# Building an antibody around a glutamate on CutA

One glutamate on a surface loop of CutA draws a crowd. In the starting antibody, several residues from the heavy chain gather around its negative charge, while the light chain works on a patch of positive charge nearby. The target is the bacterial cation tolerance protein CutA, and the binder is an antibody Fv, a paired VH and VL. Every structure and every outcome here is a model's prediction; nobody has measured binding.

Target sequence, CutA: MKYCCILSTVPGIKRARILAGLLISRRLAACVQILPGLESHYRWRGKKETSKEVLLLIKTQVSNYKRLEKTLLENHPYEVPEIICLPITKGSKAYLDWISKEVTAL

Starting antibody, VH then VL: VH: QVQLVQSGAEVRKPGASTKVSCKASGYTSDSLLFHWVRQAPGQGLEWMGIIRYDDGTTTYAQKLQGRVTMTRDTSTSTVYMELSSLRSEDTAVYYCARSVGAVYGYRNIFAYWGQGTLVTVSS VL: QSVLTQPSSVSGTPGQRVTISCSGSSSDDFENFGNWYQQLPGTAPKLLIYGTNKRPSGVPDRFSGSKSGTSASLAISGLQSEDEADYYCAAIGISNLYVVFGGGTKLTVL

Backbone model:
Amino acid sequence: MKYCCILSTVPGIKRARILAGLLISRRLAACVQILPGLESHYRWRGKKETSKEVLLLIKTQVSNYKRLEKTLLENHPYEVPEIICLPITKGSKAYLDWISKEVTAL
Amino acid sequence: QVQLVQSGAEVRKPGASTKVSCKASGYTSDSLLFHWVRQAPGQGLEWMGIIRYDDGTTTYAQKLQGRVTMTRDTSTSTVYMELSSLRSEDTAVYYCARSVGAVYGYRNIFAYWGQGTLVTVSS
Amino acid sequence: QSVLTQPSSVSGTPGQRVTISCSGSSSDDFENFGNWYQQLPGTAPKLLIYGTNKRPSGVPDRFSGSKSGTSASLAISGLQSEDEADYYCAAIGISNLYVVFGGGTKLTVL
Repeated sequence: MKYCCILSTVPGIKRARILAGLLISRRLAACVQILPGLESHYRWRGKKETSKEVLLLIKTQVSNYKRLEKTLLENHPYEVPEIICLPITKGSKAYLDWISKEVTAL
Repeated sequence: QVQLVQSGAEVRKPGASTKVSCKASGYTSDSLLFHWVRQAPGQGLEWMGIIRYDDGTTTYAQKLQGRVTMTRDTSTSTVYMELSSLRSEDTAVYYCARSVGAVYGYRNIFAYWGQGTLVTVSS
Repeated sequence: QSVLTQPSSVSGTPGQRVTISCSGSSSDDFENFGNWYQQLPGTAPKLLIYGTNKRPSGVPDRFSGSKSGTSASLAISGLQSEDEADYYCAAIGISNLYVVFGGGTKLTVL
């Protein structure tokens, strides 16, 4: 697949806005959608944990994943953050072409 | 069981450099971030920066930008902090610290600390 | 520049409860507010409280943490002579991810 949606979560809206700004200004992503109001349920060291988070939906090309991942890791408050890549199997041609135009090639 | 063992005390003149080592043992794969923190005599703790052990990526405190360099040697499980253009106010105990390896958790939970390295800068 | 403010000293008598405050300029300036470290004389700091109120293994339950707005608090109940130490709060700056320590509080057990 040439295109992907990358998911990452952060503890608050201010961090989400900082990451979105960095990814757009560096042309690592064409769009970053910020979705507040997540409630994350997970286990850590045998205990159930619950936390409030904000979701980032990041539209880009698969070729940018490594540079995008590095940028997120350098600017993420978590030690082991959620950063996962979902391939876009289909999309409208005009939208996908726009993604290609807005991100750095390579 | 994680242990961080630092290099020994140093005496340096103003304008020189110092390089402190921190060797990790009992290592787990849960965390790859090492922090450096210093403490001048009778003073509080001052964060200096982070190195990511696996790729060597660094972030430095703004006050120290341009004078501090952090590196690692993966063959010896060792991280290094080098401070250049030393001044008398750089006299401090320098600590390495490692986070707890938390998933969905903040990277500044310093569960493991080295014993500290006294660096004395005297004219 | 964001600052965490602590009292310079507090004191108590054995068996009593003491609290140490830690105030930020705004909760919007910091992420992960309310980590606490104990530093016994001549030793490296030790993690005492993380995530506002969680204790690592080996820390007695007489140590507790809480947070309200832009303040965090460390409470020590059943005060003992070995609790005499310096105590530091810590957080991460939201804009830059720098770690910030409070100035430290010297606890004296009388």

Residues are numbered sequentially along each chain, not by an antibody scheme. The prefixes H: and L: mark the antibody's heavy and light chains; residues without a prefix belong to the target.

The glutamate is Glu79. In the starting model, H:Ser31, H:Leu33 and much of CDR-H3 meet it. The tip of CDR-H3 continues towards Trp44, Tyr42, Glu53 and Glu82, while the light chain covers Lys14, Arg15 and the loop around Pro77. Each round below is compared with the parent sequence, meaning the best design so far.

## Round 1: L:L97Y

This mutation puts a tyrosine in place of a leucine in CDR-L3. Scoring L:L97Y suggests poorer binding to the target, so the parent stays. L:Leu97 packs on Arg15, Asn75, His76 and Pro77. L:Tyr97 gains hydrogen bonds to Arg15 and to the backbone of Asn75 and His76, but loses its packing on Pro77. The lost greasy contact may matter, though the contacts don't clearly explain the result.

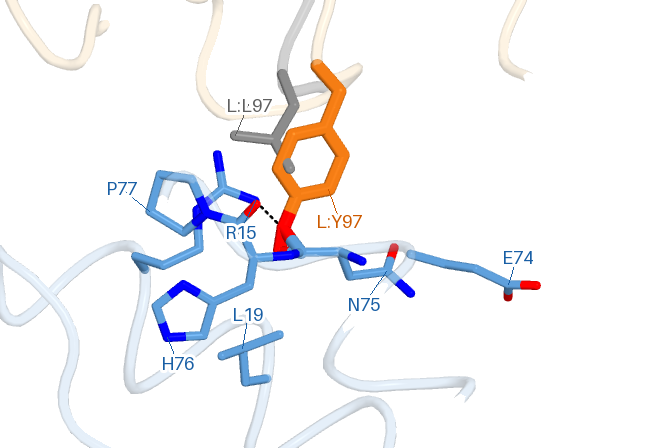
L:L97Y, with the old side chain in gray, the new one in orange, and target residues including Arg15, Asn75, His76 and Pro77 in blue. Throughout, dashed lines are the polar contacts of just the one model drawn; the text counts only contacts that most of the models share.

## Round 2: H:G101H + L:E31M + L:I94W

These mutations fall in CDR-H3, CDR-L1 and CDR-L3. With all three in place, predicted binding is weaker than for the parent sequence, which is kept. The backbone of H:Gly101 hydrogen-bonds to Glu79; H:His101 only grazes that area. L:Glu31 forms a salt bridge with Arg15 and packs on Pro77, while L:Met31 keeps only the packing. L:Trp94 holds the contacts of L:Ile94 and adds Gly12. Losing a negative charge opposite Arg15 is a plausible cost, but the three changes can't be separated.

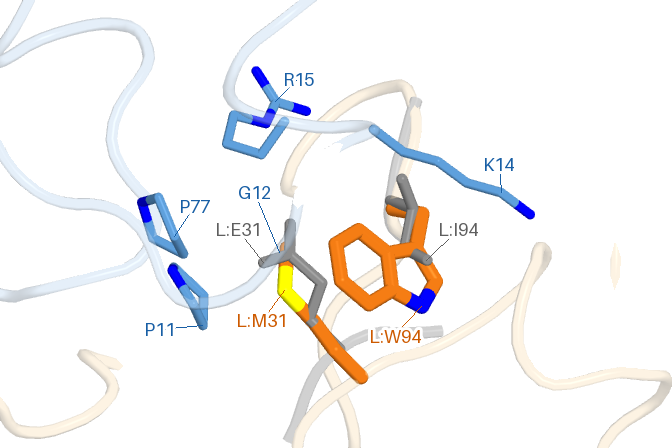
L:I94W and L:E31M beside target residues Gly12, Lys14, Arg15 and Pro77.

## Round 3: H:S99G

Here a serine early in CDR-H3 becomes glycine, which has no side chain. According to the prediction, the H:S99G variant binds the target better than the parent sequence, and it becomes the new parent. On paper this looks like a loss: H:Ser99 hydrogen-bonds to Glu79, and H:Gly99 makes only slight contact with it. The contacts don't explain the gain.

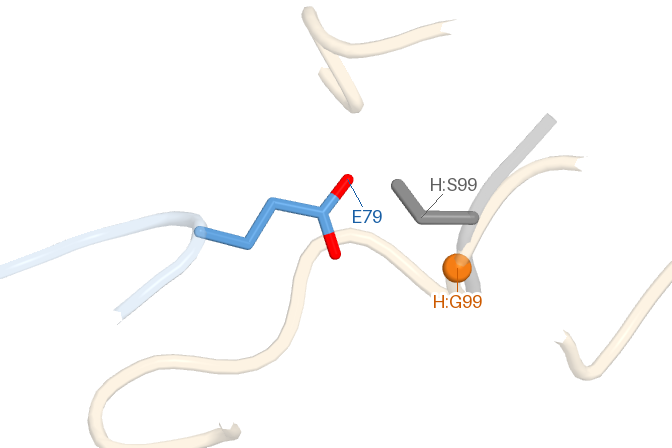
H:S99G beside target residue Glu79.

## Round 4: H:V100I

The next residue along CDR-H3 goes from valine to the slightly larger isoleucine. Flag H:V100I as probably indistinguishable from the parent sequence, which carries on unchanged. H:Val100 packs on Trp44 and Arg45. H:Ile100 still packs on Trp44, and its backbone now hydrogen-bonds to Arg45 and Glu79. Both side chains are greasy and similar in size, which may be why so little changes.

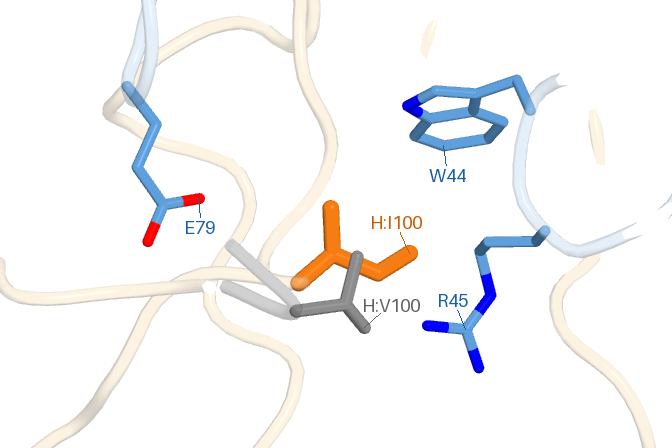
H:V100I beside target residues Trp44, Arg45 and Glu79.

## Round 5: H:Y104R

At the tip of CDR-H3, an aromatic residue gives way to a positively charged one. Scoring H:Y104R suggests unchanged binding to the target, and the parent is kept. H:Tyr104 packs on Tyr42, Glu53, Tyr78 and Glu82, with a hydrogen bond to Glu82. H:Arg104 keeps most of that packing and forms salt bridges with Glu53 and Glu82. New charge pairing may simply offset the loss of the ring.

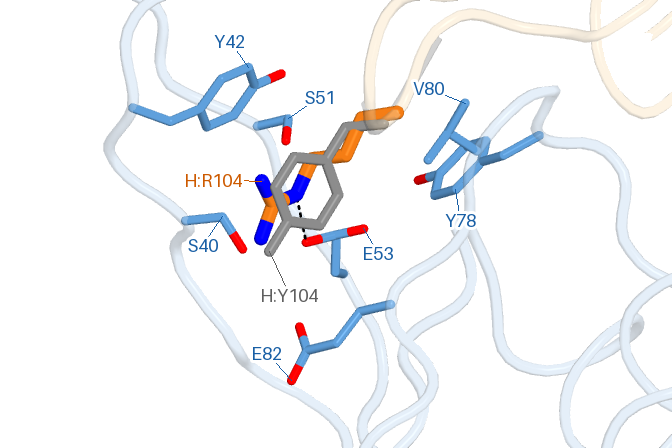
H:Y104R among target residues Tyr42, Glu53, Tyr78 and Glu82.

## Round 6: H:L33F + H:Y112T + L:I94V

This set touches CDR-H1, the far end of CDR-H3, and CDR-L3. With the three mutations in place, predicted binding is weaker than for the parent sequence, which stays. H:Phe33 packs on Glu79 just as H:Leu33 does. H:Tyr112 has only a slight contact with Arg45, and H:Thr112 has none that lasts. L:Val94 keeps its backbone hydrogen bond to Arg15 but loses the packing of L:Ile94 on Lys14, perhaps because it is shorter. No single change can be blamed.

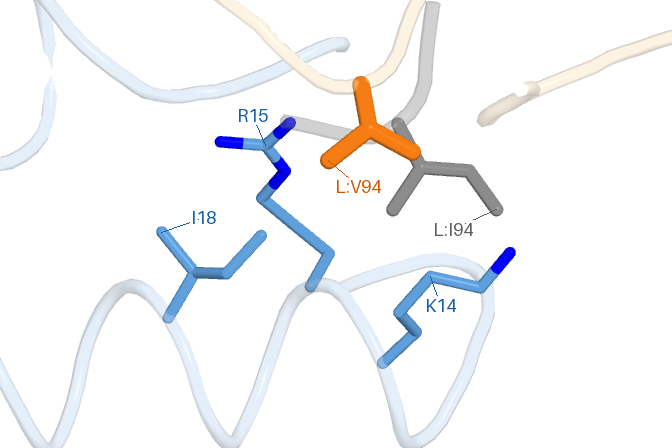
L:I94V beside target residues Lys14, Arg15 and Ile18.

## Round 7: H:Y104R + H:G105K + L:D28N

H:Y104R returns, joined by its neighbor in CDR-H3 and a residue in CDR-L1. According to the prediction, this triple variant binds the target better than the parent sequence and replaces it. H:Arg104 again pairs with Glu53 and Glu82. H:Gly105 has only a backbone pairing with Glu79; H:Lys105 keeps that, packs on Trp44 and adds a salt bridge with Glu49. L:Asn28 swaps the salt bridge that L:Asp28 makes with Lys14 for a hydrogen bond. Since H:Y104R alone changed little, the gain probably needs one or both partners, and opposite charges at Glu49 offer a likely reason.

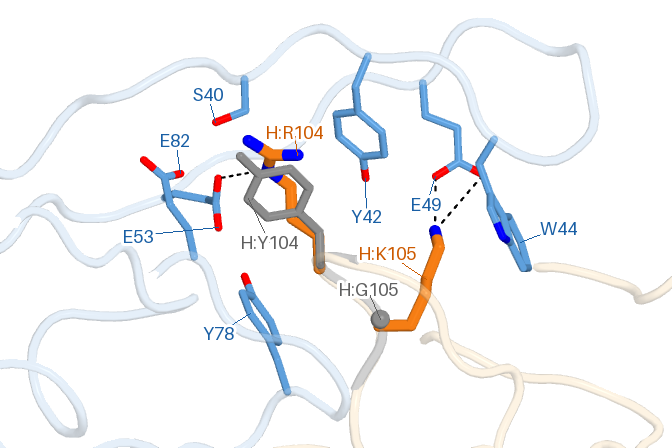
H:Y104R and H:G105K among target residues Tyr42, Trp44, Glu49, Glu53 and Glu82.

## Round 8: H:G99Q + L:N28Q + L:G93E

Two glycines, one in CDR-H3 and one in CDR-L3, gain long polar side chains, and L:Asn28 is lengthened to glutamine. Flag this combination as probably looser than the parent sequence, which is retained. H:Gln99 finds no more of Glu79 than glycine did. L:Gln28 packs on Lys14 but loses the hydrogen bond, and L:Glu93 has no lasting contact. Nearby, the backbone of H:Gly101 shifts its hydrogen bond from Glu79 to Trp44. The added bulk may disturb the loop, but the round can't say which mutation matters.

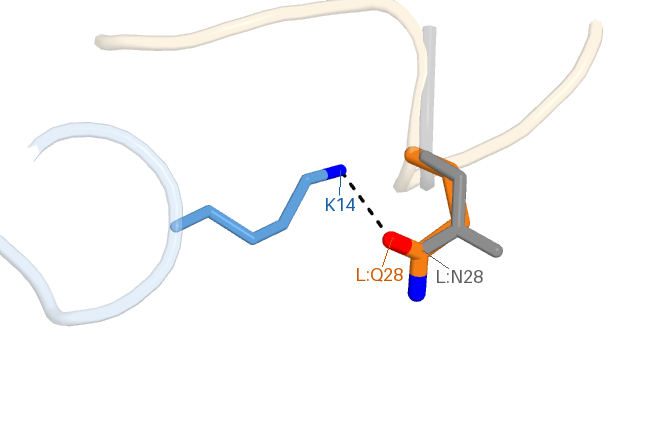
L:N28Q beside target residue Lys14.

## Round 9: H:G101S + H:R104Y + H:Y106N

All three mutations lie in CDR-H3, and one restores the original tyrosine at 104. Scoring the set suggests much poorer binding to the target, so the parent stands. H:Ser101 loses the backbone hydrogen bond to Glu79. H:Tyr104 gives up both salt bridges, keeping a hydrogen bond to Glu82. H:Tyr106 packs on Pro11 and Pro77, whereas H:Asn106 touches neither and packs on Tyr78. A small polar side chain is probably a poor substitute for an aromatic ring against prolines, though the blame is shared.

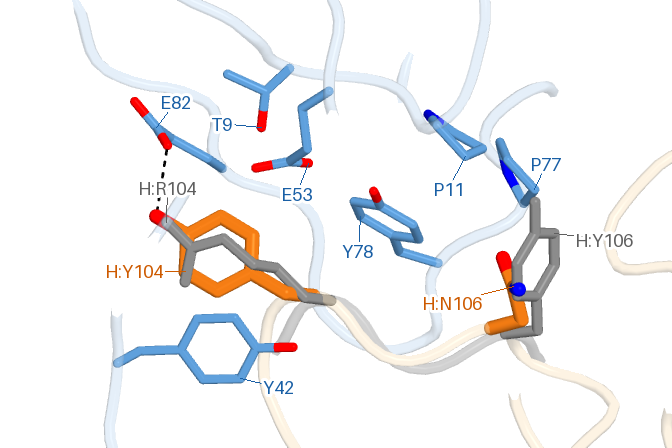
H:R104Y and H:Y106N among target residues Pro11, Tyr42, Glu53, Pro77 and Glu82.

## Round 10: H:R52Q + H:R104K + H:Y112F

One mutation is in CDR-H2 and two are in CDR-H3. With them in place, predicted binding is weaker than for the parent sequence, which remains. H:Lys104 reproduces every listed side-chain contact of H:Arg104, including both salt bridges, and H:Phe112 behaves like the tyrosine. H:Gln52, however, loses the packing of H:Arg52 on Leu73. That makes H:R52Q the likeliest culprit, without proving it.

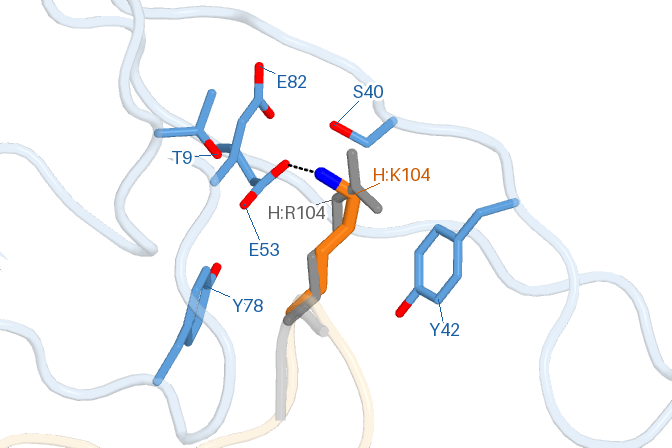
H:R104K among target residues Ser40, Tyr42, Glu53, Tyr78 and Glu82.

## Round 11: H:S31D + H:T57Y + H:G99A

These mutations sit in CDR-H1, CDR-H2 and CDR-H3. According to the prediction, the variant binds the target worse than the parent sequence, which is kept. H:Tyr57 packs on Glu74 as the threonine does, and H:Ala99 touches Glu79 as lightly as glycine. H:Asp31 sits close to Glu79, where two negative charges would tend to repel. That is a reasonable suspicion, not an isolated effect.

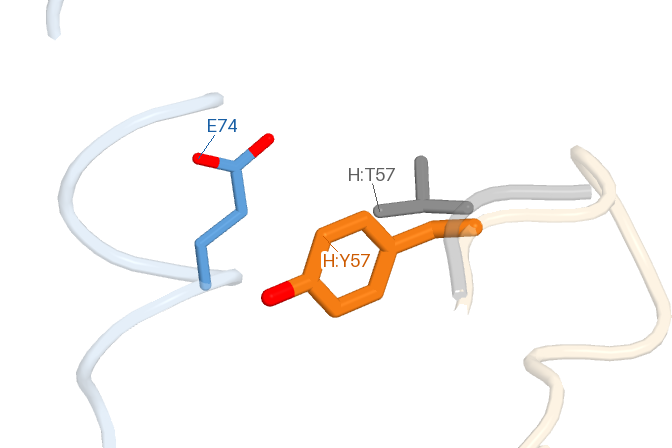
H:T57Y beside target residue Glu74.

## Round 12: H:R104Q

Position 104 is tested alone again, now with a neutral polar side chain. Flag H:R104Q as probably looser than the parent sequence, which holds its place. H:Gln104 hydrogen-bonds to Glu53 and packs on Tyr78, but loses the salt bridges with Glu53 and Glu82 and the packing on Ser40 and Tyr42. Glutamine has neither arginine's charge nor tyrosine's ring, which may leave it short on both counts.

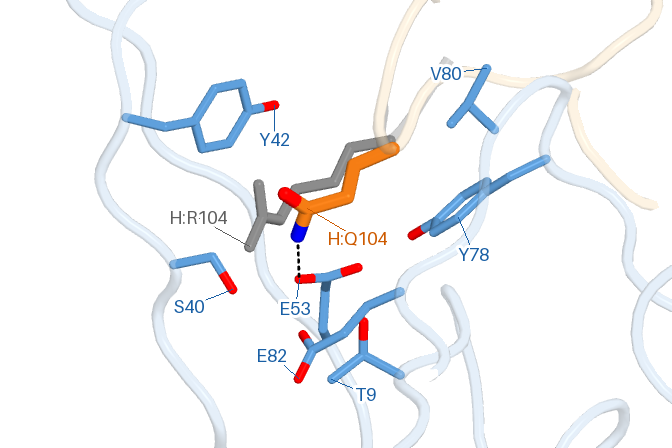
H:R104Q among target residues Ser40, Tyr42, Glu53, Tyr78 and Glu82.

## Round 13: H:V103P

In the middle of CDR-H3, valine becomes proline. Scoring H:V103P suggests better binding to the target, and it becomes the new parent. Both residues pack on Val80, and H:Arg104 even loses its salt bridge with Glu53 and its packing on Ser40. The contacts therefore don't account for the gain. Proline's stiffer backbone may help hold the loop in shape, but that is a guess.

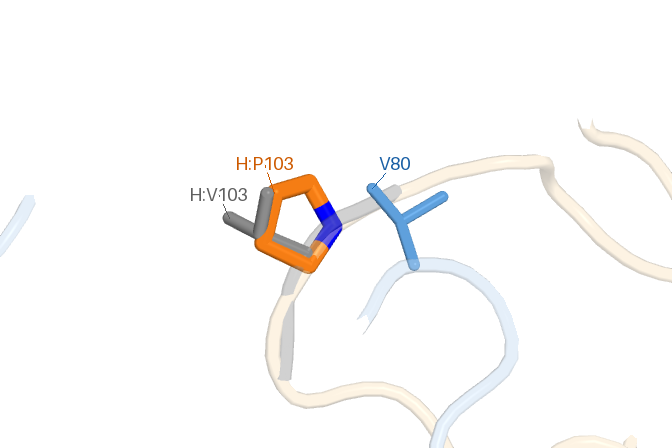
H:V103P beside target residue Val80.

## Round 14: H:G101M + H:R107T + L:I94V

Two mutations fall in CDR-H3, and L:I94V comes back in CDR-L3. With all three in place, predicted binding is far weaker than for the parent sequence, which stays. H:Met101 loses the backbone hydrogen bond to Glu79. The side chain of H:Arg107 hydrogen-bonds to the backbone of Leu73 and His76 and packs on Pro77; H:Thr107 loses all of this, probably because it is too short. L:Val94 again drops Lys14. The separate costs remain unknown.

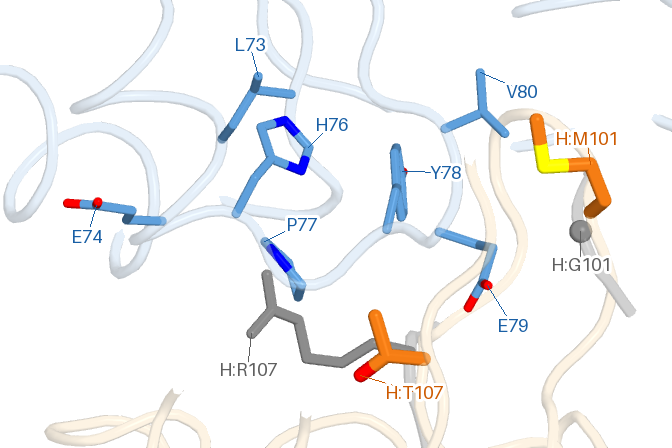
H:R107T and H:G101M among target residues Leu73, His76, Pro77, Glu79 and Val80.

## Round 15: H:R104T

The last mutation puts a short, neutral threonine at 104. According to the prediction, the H:R104T variant binds the target far worse than the parent sequence. H:Arg104 packs on Tyr42, Glu53 and Tyr78. H:Thr104 hydrogen-bonds to Tyr42 and packs on both tyrosines, but no longer reaches Glu53. Losing both length and positive charge beside acidic residues is a likely reason.

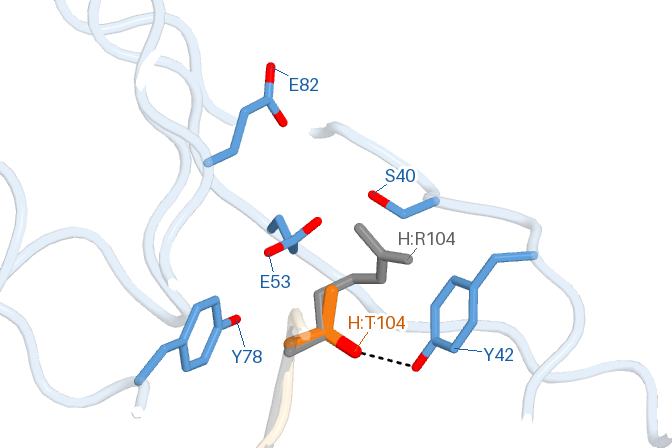
H:R104T among target residues Tyr42, Glu53, Tyr78 and Glu82.

## The final design

The best design is the parent from round 13. It carries H:S99G, H:V103P, H:Y104R, H:G105K and L:D28N, and it is predicted to bind far better than the starting antibody.

Final antibody, VH then VL: VH: QVQLVQSGAEVRKPGASTKVSCKASGYTSDSLLFHWVRQAPGQGLEWMGIIRYDDGTTTYAQKLQGRVTMTRDTSTSTVYMELSSLRSEDTAVYYCARGVGAPRKYRNIFAYWGQGTLVTVSS VL: QSVLTQPSSVSGTPGQRVTISCSGSSSNDFENFGNWYQQLPGTAPKLLIYGTNKRPSGVPDRFSGSKSGTSASLAISGLQSEDEADYYCAAIGISNLYVVFGGGTKLTVL

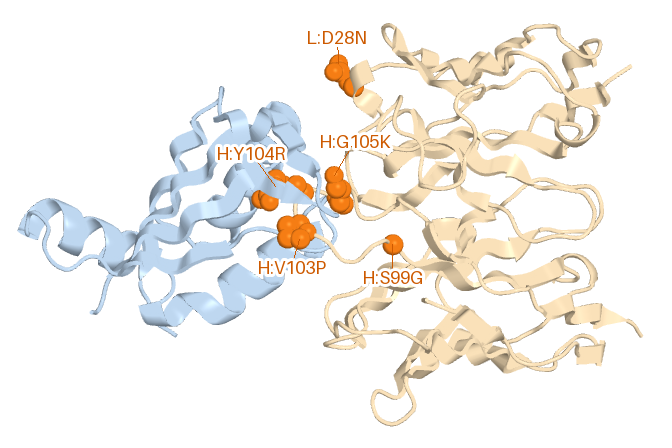
The whole final complex, with the target in pale blue, the binder in pale orange, and side chains that differ from the start as orange spheres.

## What this target wants from a binder

The predictions favor a CDR-H3 that fits closely around Glu79 and carries positive charge to the acidic residues beyond it. At H:99, glycine beats serine on its own; glutamine and alanine appear only in combinations that fare worse. Glycine also looks best kept at H:101, since histidine, serine and methionine each lose the backbone hydrogen bond to Glu79, always within weaker combinations. Proline suits H:103.

H:104 wants a side chain with reach. Arginine and tyrosine score alike in the early background, but glutamine and threonine are worse when tested alone against arginine. Lysine keeps arginine's contacts, yet its only test is clouded by other changes. Lysine at H:105 is a promising partner for Glu49, though it was never tested alone. An aromatic at H:106 suits Pro11 and Pro77, and a long, positively charged side chain at H:107 suits the loop from Leu73 to Pro77; both lessons rest on combined mutations.

On the light chain, the predictions favor leucine at L:97. More tentatively, they favor a negative charge at L:31 facing Arg15, isoleucine at L:94 against Lys14, and a short polar residue at L:28. What to avoid is a short, neutral side chain at H:104 and, with less certainty, bulk at H:99 or H:101 and extra negative charge near Glu79.